# Fitting a nanobody to the loops of an archaeal CoA-binding protein

A protein surface made mostly of loops poses a mixed chemical problem. Exposed backbone and charged side chains are comfortable in water, and a binder that covers them has to replace the hydrogen bonds they lose. Between them lie aromatic and proline rings that prefer nonpolar company. Our site, on a CoA-binding protein from a Candidatus Bathyarchaeota archaeon, has all of these features, and the binder is a nanobody.

All structures and outcomes here come from computation, with nothing measured in the lab.

The target sequence: MLKLNQNNLEEILTTCKTVAIVGVSRNPSKDSYRVAEYLKKQAFYIVPINPFVDEVLGEKSYGSLLDIPAEVQETIKIVDVFRPSDDVPSIVEQGIQLKKLHGVLKVVWMQLGIVNEQAAEKARNAGLTVVMDKCMMQEHQHLFGSQ

The starting nanobody: QVQLQESGGGLVQAGGSLTLSCAVSGLTPSISYLGWFRQAPGKEREFVAAIEISNGNLYYTDSVKGRFTISRDNAKNTVFLQMNSLKPEDTAVYYCAAIGFERNEDTGGTERKRYWGQGTQVTVSS

Predicted structure:
């Protein structure tokens, strides 16, 4: 199992600026919204994935990763997951398809409390870096927060 | 083309239970989700629960997690919402819903299409 260190996370967060956020809520009180809002303010381009809402933070929401237009799909570097651990395998399958189609997806990121070792191993075997049980906002603030 | 018929609404006391049913016909390959939305007086229609047809993944809005269970009988094309531990704030018209995604040539992506039943009233008295 590859150990993730501060340099690995720093490289991911500086070079991978287009993020599909799976399970993002449009409710400002939810962690998924607050993380998406933070990332957008930090110059990430966010692509919301929520089948049940049309828009999050002024960005069109798509039904799934594969429902995103191909020209946007080919820019996605991170799949950021706010879904229960048991839903992760189907999301990883779609992420692997994105990588096969376009060759640009680098990371599957599972937010705090979301862990699926079998899905993670499948993603790693397909050449993806996996981050589990970490908040992108918190890690970004830790690495790049000053002042 | 897709047709949705709800049943099972009614009046129930707080803490009680109800099961809603939705008979589904005319599903097309573009239909990806079956589920339930609700609309309380003066509020927008809001998502409650859904099943993703292709993989069986379940989705719930936070306020119903642990209390409501969505399920599907594929043989009978029926979707169920088991509602337990009902609260007065669950009072609403409940709509069975089908959600599809159709290719949009202008964007190269898909367009969300929503299909609704007529609704069934659930009233939870305190």
């Amino acid at each position: 199992m590859l150990k993730l260190n501060q340099n690995n996370l720093e490289e991911i967060l500086t070079t991978c600026k287009t993020v599909a956020i799976v399970g993002v809520s449009r409710n400002p009180s939810k962690d998924s919204y607050r993380v998406a809002e933070y990332l957008k303010k930090q110059a990430f381009y966010i692509v919301p994935i929520n089948p049940f809402v049309d828009e999050v933070l002024g960005e069109k929401s798509y039904g799934s990763l594969l429902d995103i237009p191909a020209e946007v799909q080919e820019t996605i570097k991170i799949v950021d997951v706010f879904r229960p651990s048991d839903d992760v395998p189907s999301i990883v399958e779609q992420g692997i398809q994105l990588k096969k189609l376009h060759g640009v997806l680098k990371v599957v990121w599972m937010q705090l409390g979301i862990v699926n070792e079998q899905a993670a191993e499948k993603a790693r075997n397909a050449g993806l870096t996996v981050v589990m049980d970490k908040c992108m906002m918190q890690e970004h603030q830790h690495l790049f927060g000053s002042q | 083309q897709v047709q949705l018929q709800e049943s099972g609404g009614g009046l129930v006391q707080a803490g009680g239970s109800l099961t809603l049913s939705c008979a589904v016909s005319g599903l097309t390959p573009s239909i990806s989700y079956l589920g339930w939305f609700r609309q309380a007086p003066g509020k927008e229609r809001e998502f409650v629960a859904a099943i993703e047809i292709s993989n069986g993944n379940l989705y719930y809005t936070d306020s119903v997690k642990g209390r409501f269970t969505i399920s599907r009988d594929n043989a009978k094309n029926t979707v169920f919402l088991q509602m337990n531990s009902l609260k007065p704030e669950d009072t609403a018209v409940y709509y069975c819903a089908a959600i599809g995604f159709e290719r949009n040539e202008d964007t190269g992506g898909t367009e969300r299409k929503r299909y609704w039943g007529q609704g069934t009233q659930v009233t939870v008295s305190s």

Residues are numbered sequentially along each chain, not by an antibody scheme. Substitutions are always in the nanobody, and each trial is compared with the parent sequence, meaning the best design up to that point.

## 1. What do R112K and R114F do together?

Both arginines sit in CDR3 and form salt bridges with the target's D54. R112 also rests on target P51 and hydrogen-bonds to the backbone of N50, P51, V53 and S61.

Computed binding goes down. K112 keeps the backbone bonds and F114 settles against target F52, but neither pairs with D54, which may account for the loss. Contacts from CDR2 to the target's R83, D87 and S90 also disappear.

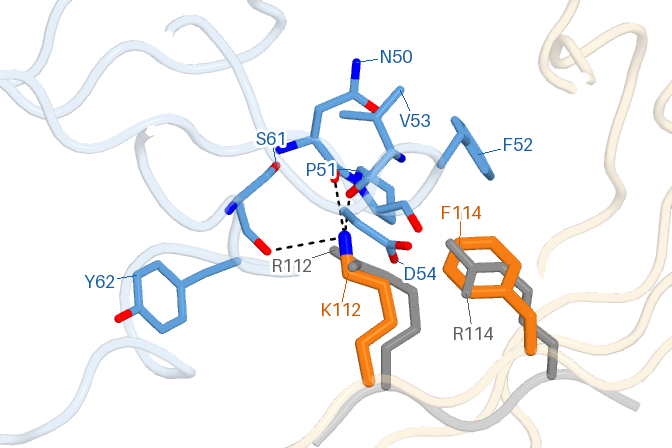
R112K and R114F near target P51, F52 and D54, with old side chains in gray, new ones in orange and target residues in blue. Throughout, dashed lines are the polar contacts of just the one model drawn; the text counts only contacts that most of the models share.

## 2. How does Y33R with R114I fare?

Y33, in CDR1, lies against the target's P51 and F52, while R114 pairs with its D54.

The combination is predicted to destabilize the complex severely, and no reliable binding pose emerges. Losing an aromatic contact and a salt bridge together could explain this, though their effects cannot be separated.

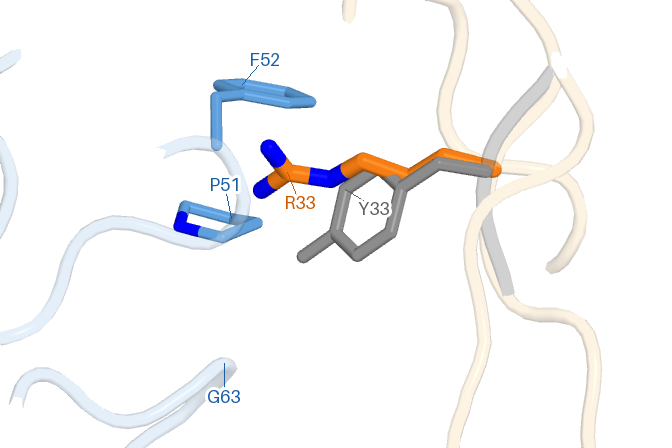
Y33R, overlaid on the parent's pose, beside target P51, F52 and G63.

## 3. What happens with R112S?

This substitution shortens the side chain that reaches the target's D54 and the backbone around P51.

Computed binding falls. S112 has no lasting contact with the target, probably because serine is too short to reach the arginine's partners.

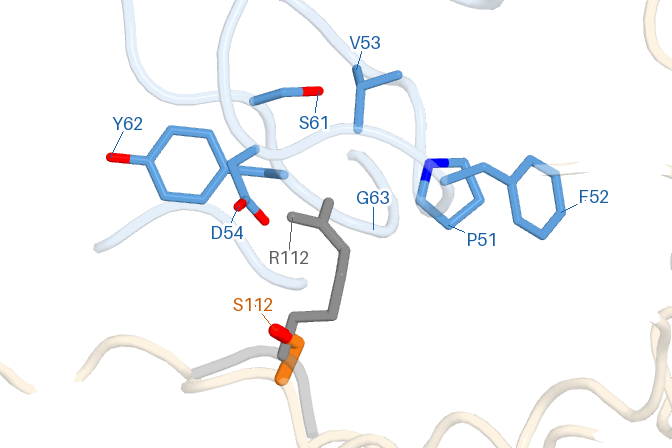
R112S near target P51, V53, D54 and S61.

## 4. What does T110H change?

T110, in CDR3, touches the target's helical residue D67 and hydrogen-bonds to it.

The substitution is predicted to stabilize the complex, and it joins the parent sequence. H110 keeps both interactions and adds a hydrogen bond between its own backbone and that of D67. The gain may therefore come from how the loop sits more than from the histidine ring itself.

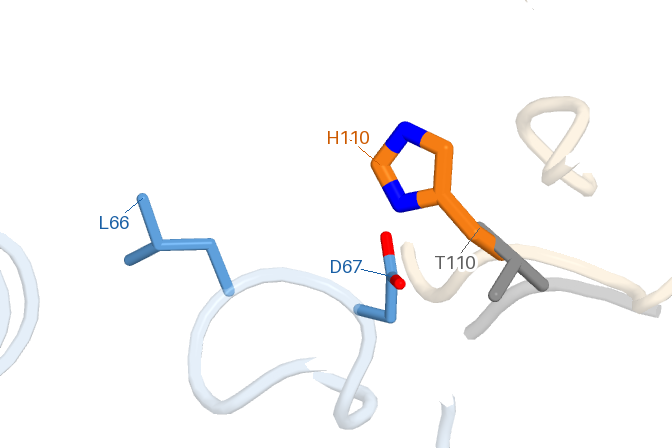
T110H beside target L66 and D67.

## 5. How do G109S and R112I behave as a pair?

G109, in CDR3, only grazes the target's D67, I68 and P69. R112 binds the target loop around P51, along with D54.

Computed binding drops sharply. S109 now meets target P69 and I112 lies against P51 and Y62, but the arginine's hydrogen bonds and salt bridge are gone. That loss is the likelier cause, although the serine may contribute.

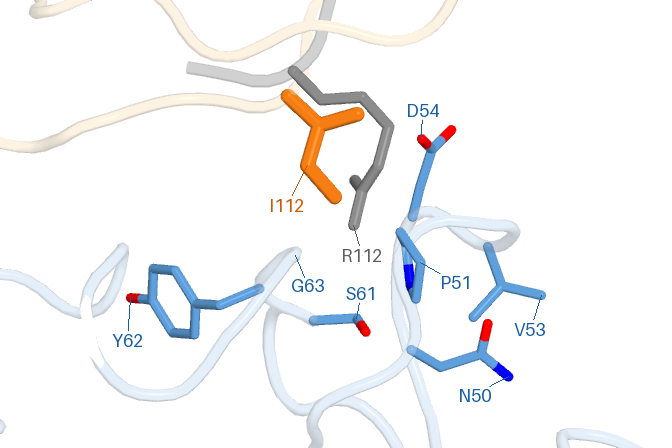
R112I near target P51, D54, S61 and Y62.

## 6. What comes of T107S with R114Y?

T107, in CDR3, rests on the target's P69, and R114 forms its salt bridge with D54.

The pair is predicted to be strongly destabilizing. The model finds no dependable pose, so there are no new contacts to show what goes wrong or which substitution is responsible.

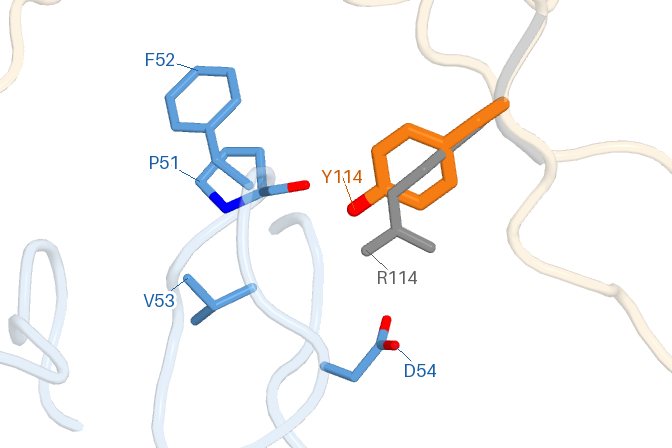
R114Y, overlaid on the parent's pose, near target F52 and D54.

## 7. What is the effect of Y33E?

This time the tyrosine against the target's P51 and F52 changes alone.

Computed binding goes far down, and the complex cannot be modelled with confidence. Glutamate brings a charge where an aromatic ring met nonpolar surface. Together with the arginine in trial 2, this suggests that charge of either sign suits the spot poorly.

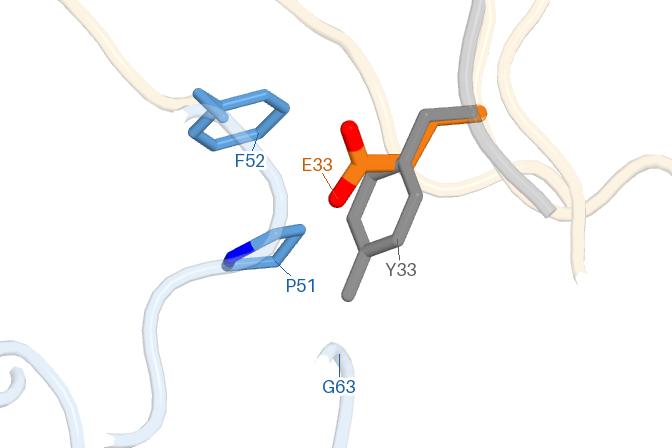
Y33E, overlaid on the parent's pose, beside target P51 and F52.

## 8. What does R112K do on its own?

Lysine preserves the positive charge of the arginine, which bonds to target D54 and the backbone of N50, P51, V53 and S61.

The prediction is a large destabilization. K112 still reaches the backbone of P51 and V53, but loses N50, S61 and the salt bridge. Arginine's broad, flat guanidinium group can donate hydrogen bonds across a span that lysine's compact tip probably cannot cover as well. Lysine keeps more backbone bonds in trial 1, with a different parent and a second substitution, but misses D54 there too.

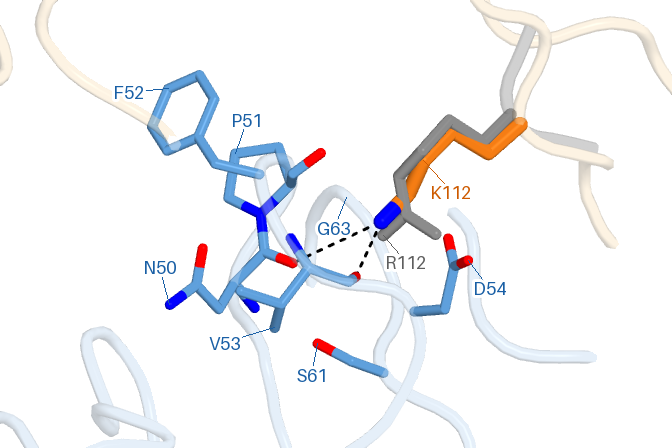
R112K near target N50, P51, V53, D54 and S61.

## 9. And R112E?

Here the charge is reversed on the residue that faces the target's D54 and loop backbone.

Computed binding falls steeply, with no trustworthy pose. A carboxylate cannot donate hydrogen bonds to backbone carbonyls, and it would be expected to repel D54.

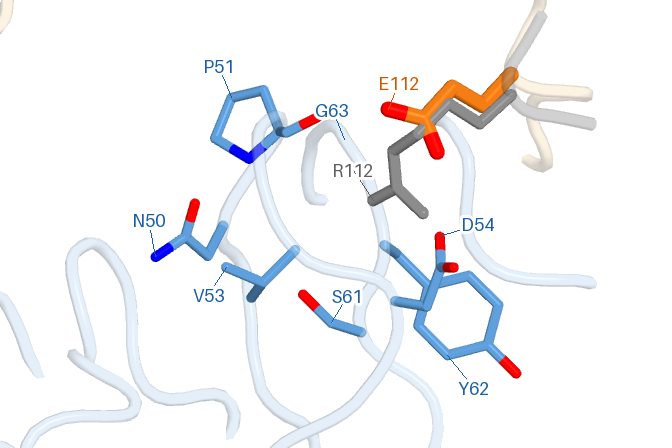
R112E, overlaid on the parent's pose, near target P51, D54 and S61.

## 10. Where do F101N and R114K lead?

F101, in CDR3, covers the target's P51, G63 and D67. R114 pairs with D54.

Together the substitutions are predicted to destabilize the complex. K114 keeps the salt bridge, N101 hydrogen-bonds to target D67, and the nanobody's Y33 gains a bond to the backbone of target G63. These polar contacts apparently do not repay the lost phenyl ring, though neither substitution is tested alone.

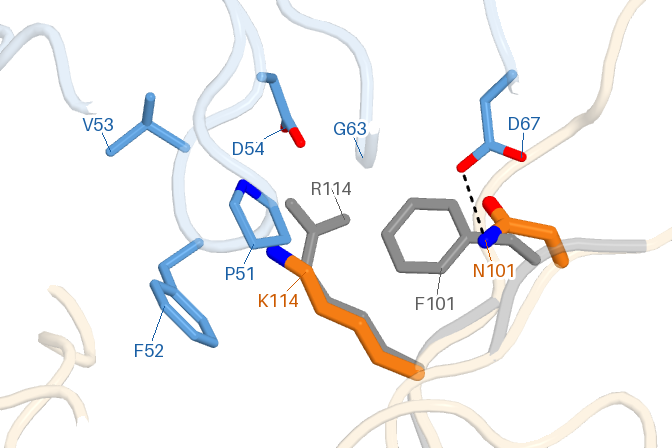
F101N and R114K near target P51, D54, G63 and D67.

## 11. What about E102I with H110A?

E102, in CDR3, makes no persistent contact with the target. H110 touches target D67 and bonds to it through both side chain and backbone.

Computed binding goes up, and both substitutions are carried forward. A110 gives up the side-chain bond but keeps the backbone bond and the packing, while the nanobody's T107 gains a backbone-to-backbone bond with target A70. I102 still makes no lasting contact. The loop may be better seated, but neither substitution can be credited alone.

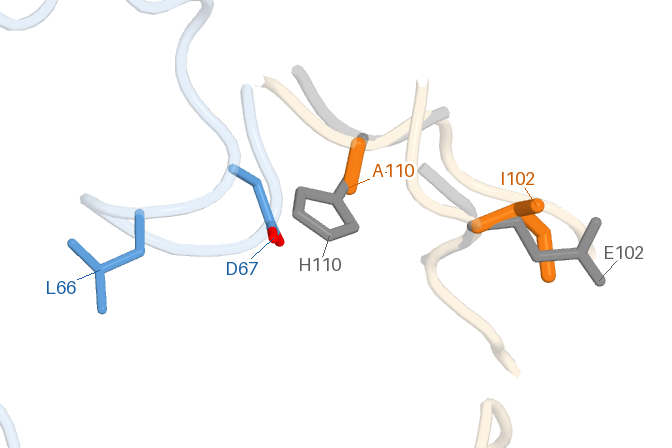
H110A and E102I, shown with target L66 and D67.

## 12. What follows from R114W?

The arginine's contact with the target is its salt bridge to D54.

Tryptophan is predicted to stabilize the complex and enters the parent sequence. W114 lies against target F52 and D54 and hydrogen-bonds to D54. The nanobody's framework residue F37 also meets F52, while F101 loses touch with target D67.

The indole seems to serve both neighbors, offering a broad ring to the phenylalanine and an NH to the aspartate. Phenylalanine and isoleucine lack such a donor. Tyrosine has one, however, so this does not explain trial 6.

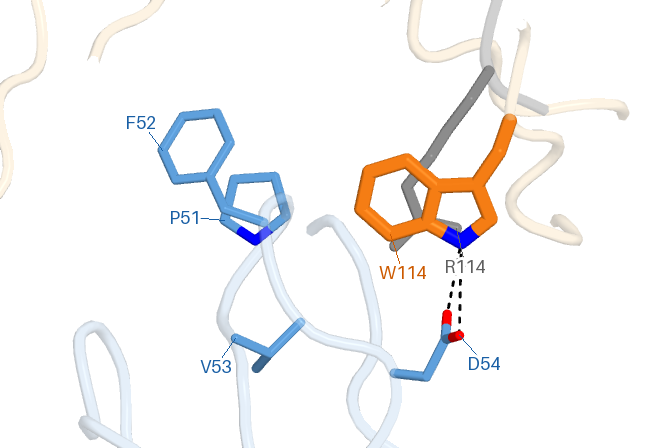
R114W beside target F52 and D54.

## 13. What does T107S do alone?

T107 now rests on the target's P69 and shares a backbone hydrogen bond with A70.

Computed binding is essentially unchanged, and the parent keeps its threonine. S107 makes the same contacts, so the methyl group appears dispensable. This points toward R114Y as the trouble in trial 6, although the parent has changed since then.

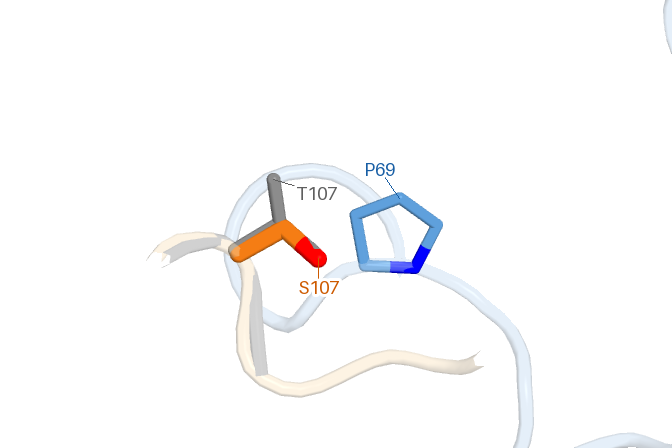
T107S beside target P69.

## 14. How does R112I fare by itself?

R112 still binds the target's D54 and the backbone around P51, and this time G109 stays in place.

The substitution is predicted to destabilize the complex greatly. I112 touches only target Y62. The nanobody's W114 also loses its hold on target D54, and its R103 loses a salt bridge with D67. The arginine thus seems to position other parts of CDR3 as well as making bonds of its own.

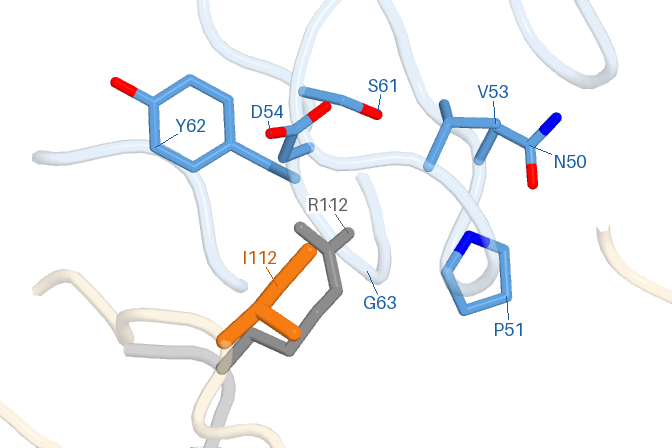
R112I near target P51, D54 and Y62.

## 15. What happens with A110P?

A110 sits against the target's D67, and their backbones share a hydrogen bond.

Computed binding goes down by a wide margin. P110 still touches D67, but the backbone bond is gone, as expected for a residue with no amide hydrogen. The nanobody's T107 parts from target P69 and A70, and its R103 from D67, which suggests that the loop shifts.

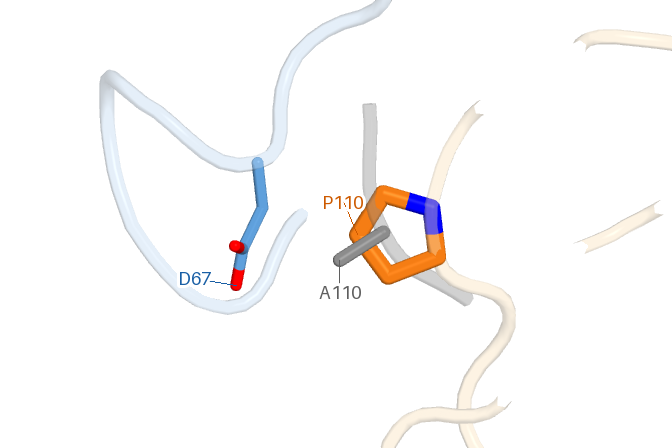
A110P beside target D67.

## 16. What do I99T and F101L do together?

In CDR3, I99 contacts the target's F52, and F101 covers P51 and G63.

A large destabilization is predicted, and no convincing pose is found. Both substitutions remove nonpolar surface next to the target's P51 and F52, a plausible cause, but their shares are unknown.

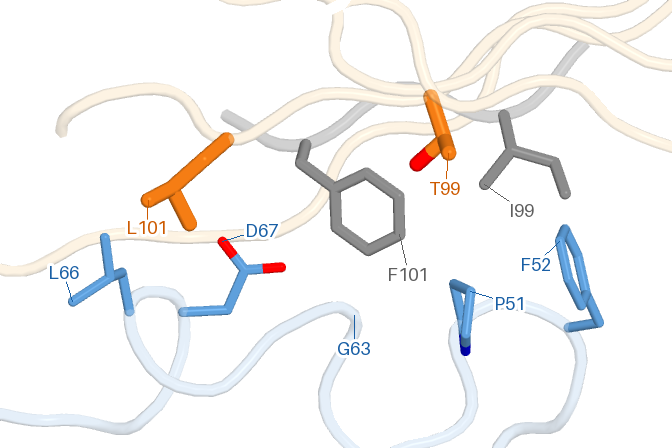
F101L and I99T near target P51, F52 and G63.

## 17. What is the effect of R112T?

A short, branched side chain with a hydroxyl replaces the arginine that binds target D54 and the nearby backbone.

Computed binding declines heavily. T112 makes no sustained contact, and the nanobody's W114 again lets go of D54. Like serine, threonine probably lacks the reach.

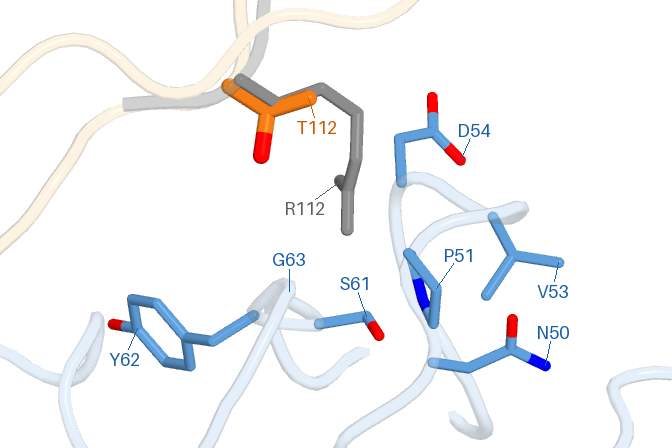
R112T near target P51, V53, D54 and S61.

## 18. What does G108V change?

G108, in CDR3, lightly brushes the target's L66, I68, P69, A70 and Q73.

Valine is predicted to destabilize the complex. V108 gains contact with target A70, but the neighboring T107 loses both its backbone bond to A70 and its contact with P69. The added bulk, or the loss of glycine's flexibility, probably displaces the loop.

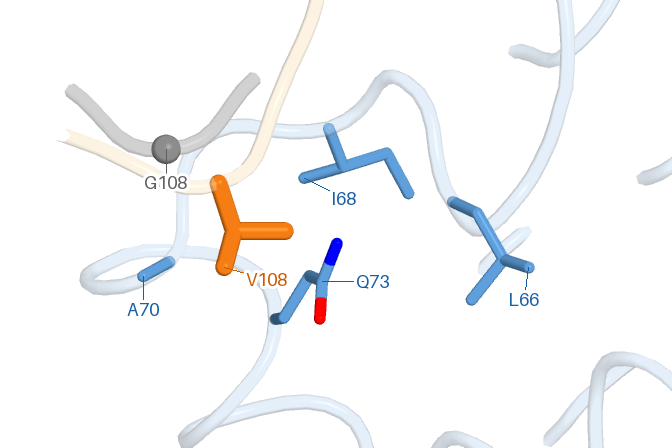
G108V near target L66, I68, A70 and Q73.

## What this target wants from a binder

The best design comes from trial 12. It differs from the start by E102I, T110A and R114W, and its computed binding is far higher, with a confidently modelled interface.

Its sequence: QVQLQESGGGLVQAGGSLTLSCAVSGLTPSISYLGWFRQAPGKEREFVAAIEISNGNLYYTDSVKGRFTISRDNAKNTVFLQMNSLKPEDTAVYYCAAIGFIRNEDTGGAERKWYWGQGTQVTVSS

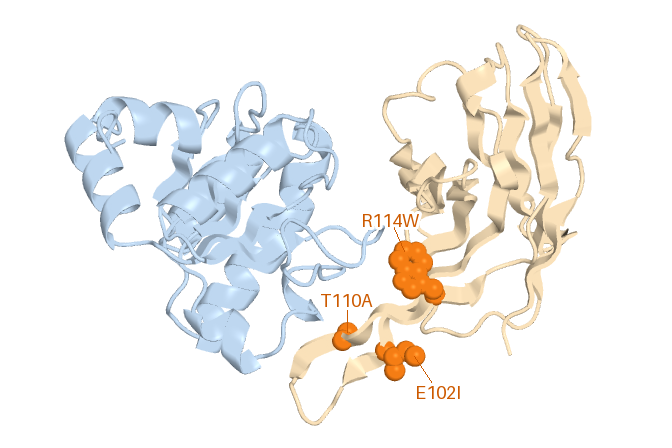
The final complex, with the target in pale blue, the nanobody in pale orange and side chains that differ from the start as orange spheres.

The predictions favor a nonpolar, largely aromatic cradle for the target's P51 and F52. The nanobody supplies it with Y33, I99 and F101, joined by F37, F47, A50 and Y59. Every variant that puts a charged, polar or smaller residue at 33, 99 or 101 lowers computed binding, though most of these involve paired substitutions.

Beside that patch, the predictions favor arginine at nanobody position 112, where it binds the target's loop backbone and D54 together. No replacement tried matches it, even lysine. At 114 they favor tryptophan, which lies against target F52 while hydrogen-bonding to D54.

Along the target's D67 to A70, backbone fit appears to matter more than side-chain identity. Nanobody position 107 accepts threonine or serine, 108 does better with glycine than valine, and 110 accepts alanine or histidine. Proline at 110 is one to avoid.

Salt bridges complete the modelled interface, from the nanobody's E44, D62, R103 and E111 to the target's R26, K30, D67 and K60 respectively, but no trial tests them directly. Overall, the predictions favor keeping the aromatic cradle and R112 intact, and avoiding substitutions that gain a local contact at the cost of CDR3's backbone hydrogen bonds.